# Designing an antibody Fv against a CinA C-terminal domain protein

The target is a CinA C-terminal domain-containing protein from Actinomycetota, and the sequence used may be just one domain of it.

Target sequence: MSAARVVEALRLAGQTVATAESLTGGLLCAALVDVPGASAVVRGGVVAYAPEVKVDVLGVAADVVAERGTVDRLTAEQMALGARRELGADWAVSTTGVAGPDPSEGKPVGTVFVAVVGPAGSRVIDLHLEGDRRAVREQTVAAALSALVARVEEQNDPAPR

The site is formed mainly by the target's first and last helices, a neighboring strand and both ends of the chain. It mixes small and nonpolar side chains with charged ones.

Starting Fv: VH: QVELVQSGAEVKKPGESLKISCKGSGYNFKNSWIGWVRQAPGKGLEWMGEILPESSFTEYSPSFQGQVTISADKSISTAYLQWSSLKASDTAMYYCARMGNLFPSEDYWGQGTLVTVSS VL: DIALTQPASVSGSPGQSITISCTGTSSGRSLFIYFSWYQQHPGKAPKLMIYEDSKRPSGVSNRFSGSKSGNTASLTISGLQAEDEADYYCSSWDVINDRLVFGGGTKLTVL

Predicted complex (target, then binder):
Amino acid sequence: MSAARVVEALRLAGQTVATAESLTGGLLCAALVDVPGASAVVRGGVVAYAPEVKVDVLGVAADVVAERGTVDRLTAEQMALGARRELGADWAVSTTGVAGPDPSEGKPVGTVFVAVVGPAGSRVIDLHLEGDRRAVREQTVAAALSALVARVEEQNDPAPR
Amino acid sequence: QVELVQSGAEVKKPGESLKISCKGSGYNFKNSWIGWVRQAPGKGLEWMGEILPESSFTEYSPSFQGQVTISADKSISTAYLQWSSLKASDTAMYYCARMGNLFPSEDYWGQGTLVTVSS
Amino acid sequence: DIALTQPASVSGSPGQSITISCTGTSSGRSLFIYFSWYQQHPGKAPKLMIYEDSKRPSGVSNRFSGSKSGNTASLTISGLQAEDEADYYCSSWDVINDRLVFGGGTKLTVL
């Protein structure tokens, strides 16, 4: 899945996207920005790497982080909701997970959550990725782009005539 | 209604060129990905590639890269699959299919175009 | 190597339920996140039965259901009928290699 397909889908819809990134550290936003014409659709992103930045900047509930951790479905969803709100985008995509080399929060390397939030609601994807730290981060970008394009293109359902 | 109508069956000789077509109606053709799928006699489905007609952005399966050309004319809502030099192994049923709003699913399929390549 | 593996055939009697499996590679050489299922009767184009792992398009009977666990997608057909006899293909997008992949197909026989 190329970032070009994502940018084209958003351009055709006249809509914008923001990113909320933890383990990918800006790689997702950079992949979108690499596409010529991205400025029409990419609002920006927040790299919320530290747990308190997820709370303070993206508005993830402090008790969610305390009780469930930073690598969790609900944390991912709230990160995306926060980025969508703060950057004034139609869509947002979040990434949080364990890139390694060591486990974190009692979760094995490769545990990743991707959330996509848009006008019609949210979807969270639970991934169990293999490989080293770089491979986990890169696979997360590919999966996030695919998850986003699926939701954007779904809303553009051609109606029977 | 969404409909994909393909050109008729072809009987060709090795070395000949061929361009088959798929005309879409009942939806915004130019804004939906459309792809080609091969099914050799008695065999399974093989994805060949796809195109977004609005931009002509095209993706090919590595197995078919350089072997065929996928194109579209959005002004007449038509996609094409083209060979410059057919081989006997190109004998198959060829379907066009829309990947519309259900990525990565092919939600509507053409009726198929049978291509027979023999001497 | 990079494949969606299905059983070659399955069979069942009218009124029974059957399940067809589709297993993708999990080694990091491919990653499949959305599965689809197609029904193909002889001489006909494939018909989409399940998309996004478990969703049915409009007009598809609720006897058809899909699920996913790990890298294995499943199609379940309940209340098996003679007209369900067909070839069934899973498919998914390989997000690592940027391509659509079809399983090898499963022939369902209704006995």

Structures and shifts in binding all come from computation, and none has been checked by experiment. Numbering is sequential along each chain rather than following an antibody scheme. Binder residues are marked VH or VL, and unmarked residues belong to the target. Each mutant is built from, and compared with, the incumbent, the best design so far.

## CDR-L1 and CDR-H3

VL I33R puts a long, charged side chain into CDR-L1, where isoleucine rests against S146 on the target's last helix. The mutant is predicted to bind much more weakly and is dropped. The arginine only grazes D126 and L127, while VL Y34 takes over S146 and hydrogen-bonds to the A147 backbone, and VL V95 reaches A143. These gains apparently cannot offset placing a bulky charge where a compact nonpolar group fits.

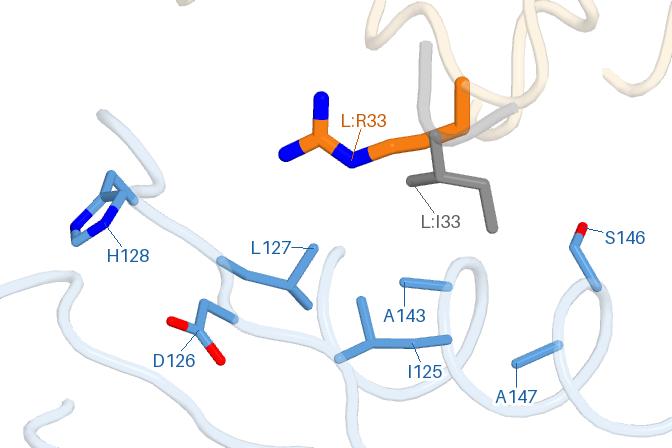
VL I33R, with the old side chain in gray, the new one in orange and target residues, including D126, L127 and S146, in blue. Only one of the repeated predictions is pictured each time, with dashes for its possible hydrogen bonds; the description keeps to bonds found in a majority of the models.

VH E106R reverses the charge of a CDR-H3 residue that has no lasting contact with the target. The calculation favors it, and the mutant becomes the incumbent. The arginine finds no stable partner either, and VH N31 loses its contact with L12, so direct contacts do not explain the gain. One possibility is a better long-range electrostatic match with the acidic E153, E154 and D157.

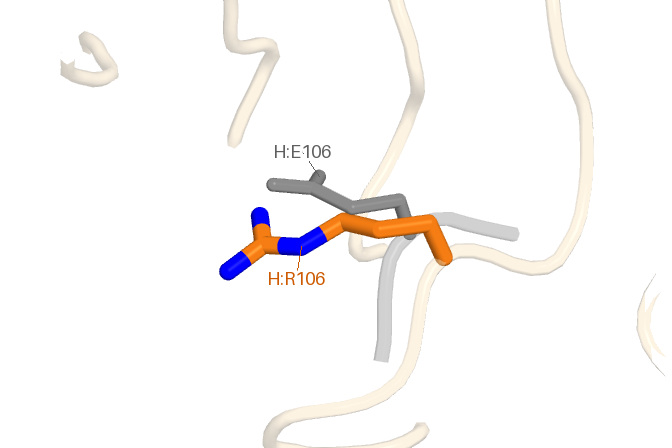
VH E106R, with no target residue near enough to draw.

The next mutant pairs VL L31Q, at a CDR-L1 leucine touching L129 and Q139, with VL P57M, at a CDR-L2 proline that does not engage the target. The modelled interface deteriorates, and neither change is kept. Glutamine holds on to L129 but not Q139. VL V95 gains A143 but loses a backbone hydrogen bond to M1, and VH F57 parts from E8. A polar amide may be a poor partner for L129, though the two changes cannot be separated here.

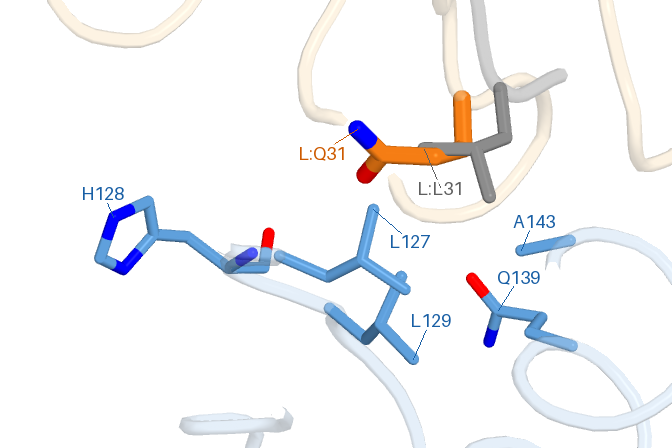
VL L31Q, with target residues including L127, L129 and Q139.

VH F103H and VH D107S come together in CDR-H3. The phenylalanine lies against M1, R5 and A150, while the aspartate has no regular target partner. The pair is predicted to boost binding and is carried forward. The Fv shifts on the target, with histidine retaining only A150, VH L102 meeting V149, and VH N101 leaving E154 and D157. Removing a negative charge near the target's acidic end could help, as could the new fit, but neither change can be credited alone.

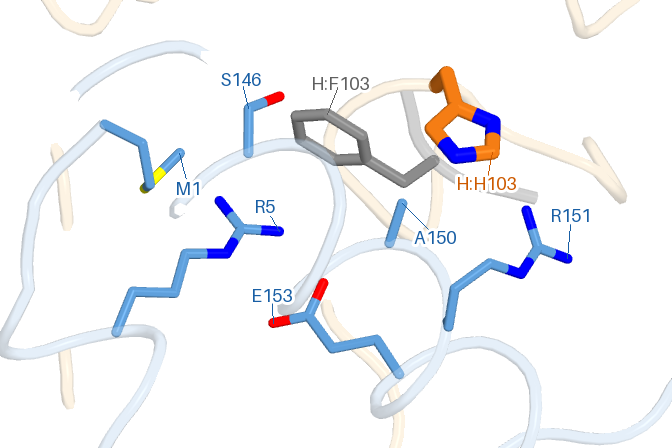
VH F103H, with target residues including M1, R5 and A150.

VH R106M swaps the arginine, which now touches P158 in the target's tail, for a flexible, uncharged side chain. This is computed to be unfavorable, so arginine stays. Methionine makes no persistent contact, and VH L102 loses V149, although VH Y108 picks up P160. The arginine's charge, its reach or both probably matter.

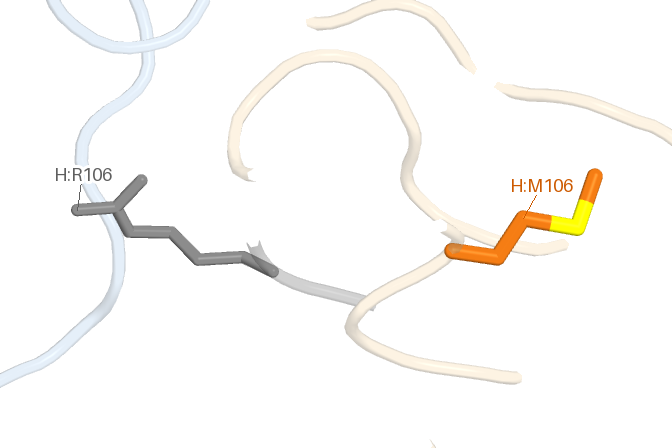
VH R106M, with the old binder laid onto the new pose and no target residue close enough to show.

## Around the target's charged side chains

In CDR-H1, VH W33F shrinks a tryptophan that leans on R5 and hydrogen-bonds to E153. Predicted binding is essentially unchanged, and the incumbent stands. Phenylalanine touches both residues but cannot donate the hydrogen bond. VH E54 gains a salt bridge to R11 while approaching the like-charged E8. The smaller ring seems to supply much of the same packing, and the other effects may cancel.

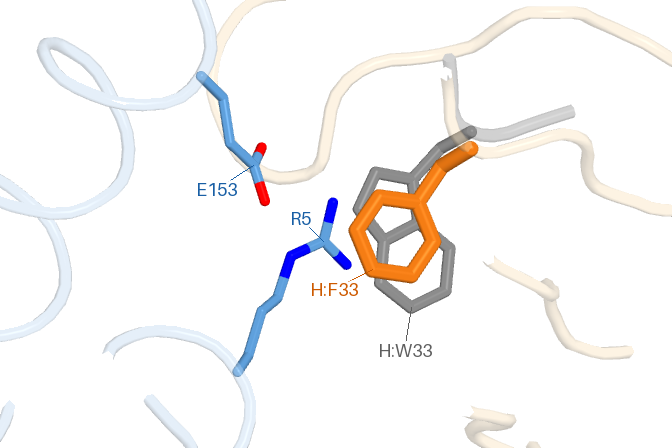
VH W33F, with target R5 and E153.

VL S26R lengthens a CDR-L1 serine that only brushes E130. The calculation shows no real preference, so serine is retained. Arginine does form a salt bridge with E130, but such a pair at the rim may only repay the cost of shedding water and immobilizing a long side chain.

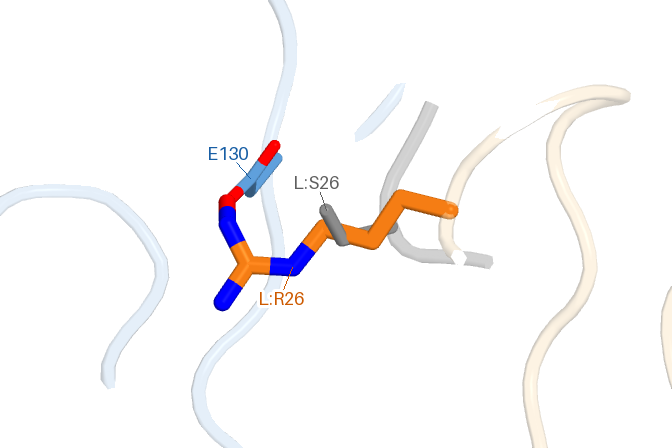
VL S26R, with target E130.

VH E59W replaces a CDR-H2 glutamate that is salt-bridged to R5. The change is computed to be roughly neutral and is not adopted. Tryptophan lies against R5, and VH S105 gains contact with E154. Aromatic packing on the arginine plausibly compensates for the lost charge pair.

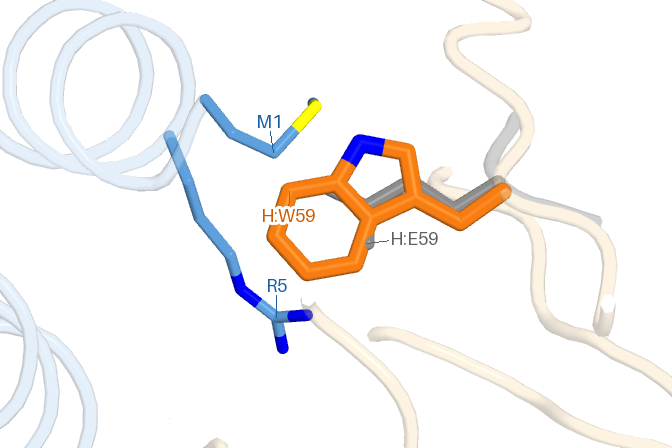
VH E59W, with target M1 and R5.

VL E52A removes a CDR-L2 carboxylate that bridges to R123 and R151 but also sits near the acidic E154. The change is predicted to diminish binding, and glutamate stays. Alanine scarcely reaches R123, while VH S105 again meets E154. The salt bridges appear to be worth more than relief from the nearby repulsion.

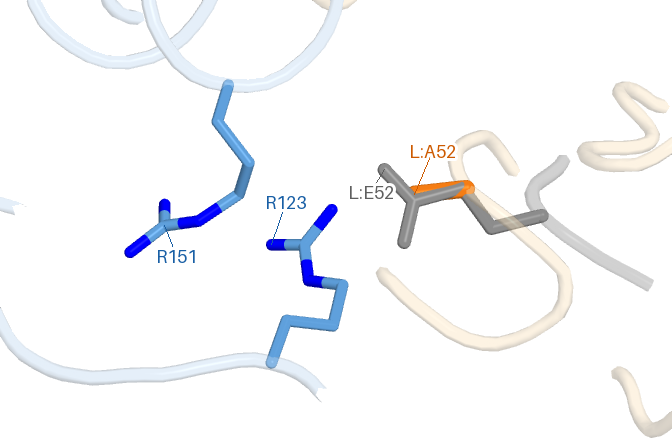
VL E52A, with target R123 and R151.

## The last helix and its surroundings

In CDR-L3, VL V95M alters a valine that nestles against A142 and S146 and shares a backbone hydrogen bond with M1. The modelled interface deteriorates sharply, and the mutant is discarded. Methionine keeps only S146, and VL L31 comes away from L129, although VL E52 is no longer close to E154. A short, branched side chain probably lets this loop sit close to the helix in a way that a longer one cannot.

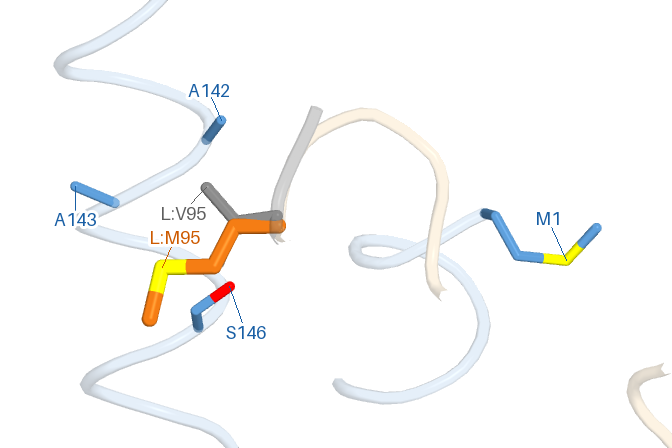
VL V95M, with target M1, A142, A143 and S146.

VH R106F puts an aromatic ring in place of the arginine that contacts P158. It is disfavored by the calculation, leaving the incumbent in place. The ring finds no consistent partner and VH L102 again loses V149, even as VH N101 regains D157 and VH H103 touches M1 and hydrogen-bonds to R5. With glutamate, methionine and phenylalanine all trailing arginine, positive charge is a likelier explanation than bulk.

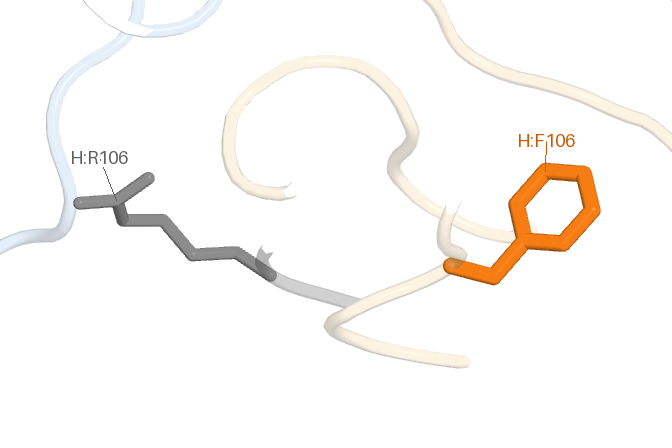
VH R106F, with the old binder superimposed on the new pose and no target residue within drawing range.

VH N31L exchanges a CDR-H1 asparagine in contact with L12 for a nonpolar residue of similar size. This mutant is predicted to bind more tightly and takes over as incumbent. Leucine merely skims N156 and D157, while VH W33 adds packing against E153 and VH L52 loses E8. The leucine's own contacts do not account for the gain, which may come from its neighbors settling differently.

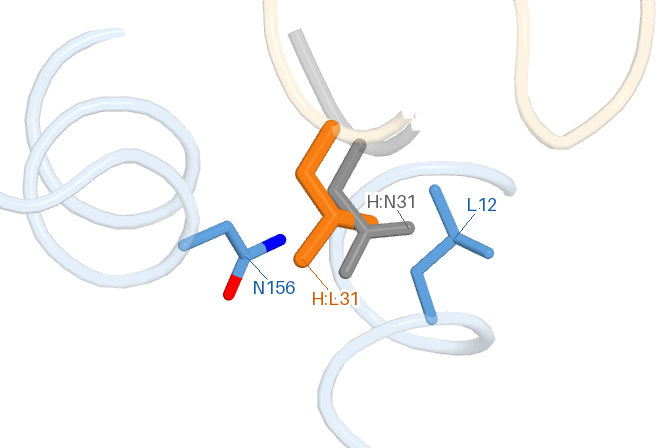
VH N31L, with target L12 and N156.

VH H103F and VH P104G restore the earlier phenylalanine and place glycine beside it. The histidine touches A150 and E154, and the proline has no sustained target contact. The modelled interface improves, and both changes are kept. Phenylalanine covers S146 and A150, while glycine stays clear of the target. VH N101 meets A150 and hydrogen-bonds to its backbone, VH R98 bonds to the D157 backbone, and VL D98 loses packing against S2. Glycine may free the loop to fit the helix better, but its effect is not isolated from the ring's.

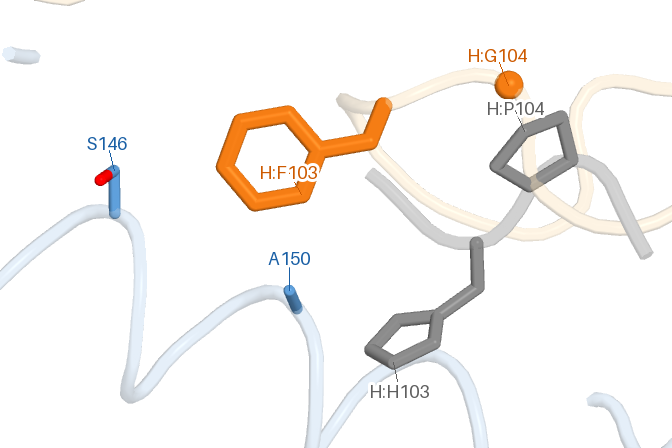
VH H103F and VH P104G, with target S146 and A150 and the old binder laid onto the new pose.

VL L31N puts a small amide where leucine meets L129, on the strand beside the helix. The mutant is predicted to bind more weakly and is set aside. Asparagine still touches L129, so the difference likely lies in the chemistry of the contact. A preference for a nonpolar partner would also fit the earlier glutamine mutant.

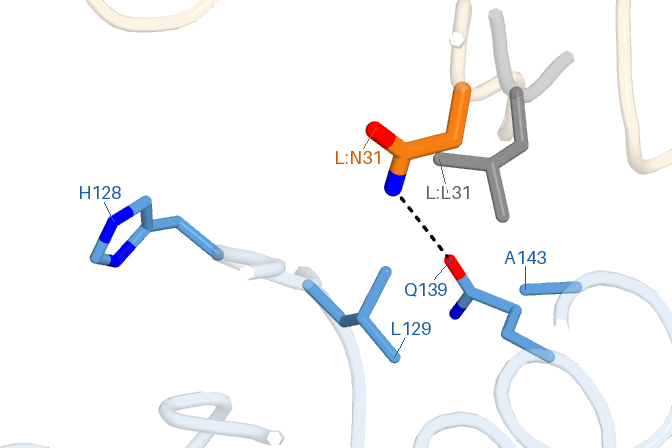
VL L31N, with target H128, L129, Q139 and A143.

## The whole interface

The best design carries VH N31L, VH P104G, VH E106R and VH D107S, with VH F103 restored and VL unchanged. It is predicted to bind much more tightly than the starting Fv, and its interface is modelled with confidence.

Final Fv: VH: QVELVQSGAEVKKPGESLKISCKGSGYNFKLSWIGWVRQAPGKGLEWMGEILPESSFTEYSPSFQGQVTISADKSISTAYLQWSSLKASDTAMYYCARMGNLFGSRSYWGQGTLVTVSS VL: DIALTQPASVSGSPGQSITISCTGTSSGRSLFIYFSWYQQHPGKAPKLMIYEDSKRPSGVSNRFSGSKSGNTASLTISGLQAEDEADYYCSSWDVINDRLVFGGGTKLTVL

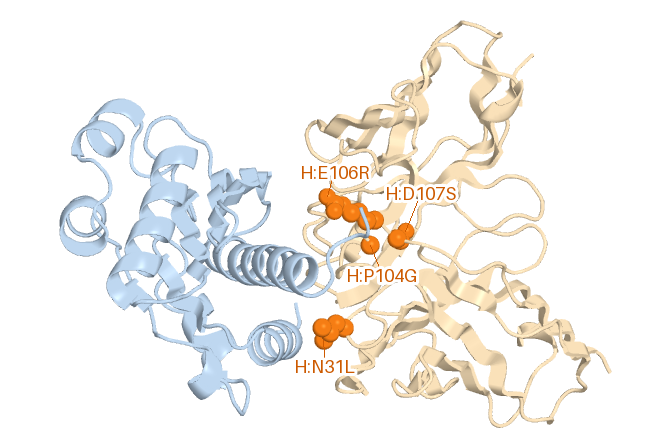
The final complex, with the target in pale blue, the binder in pale orange and side chains that differ from the start as orange spheres.

The predictions favor compact nonpolar side chains along the target's last helix and adjacent strand: VL V95 against A142 and S146, VL L31 against L129, and VL I33, which ends up against I125. In the final model, VH L102 and VH F103 cover the helix around S146 and A150, while VH R98 and VH N101 hydrogen-bond to the target's backbone. CDR-H3 does best with arginine at VH 106, whereas VH G104 and VH S107 are supported only as parts of paired changes. Leucine is preferred to asparagine at VH 31, for unclear reasons.

The target's arginines take acidic or aromatic partners. VL E52 pairs with R123 and R151, and VH E50, VH E59, VH W33 and VH F57 surround R5, with phenylalanine tolerated at VH 33 and tryptophan at VH 59. The calculations argue against charged or polar replacements at the nonpolar CDR-L1 contacts, a longer side chain at VL 95, and removing the charge from VL E52 or VH R106. An extra salt bridge to E130 brings no predicted benefit.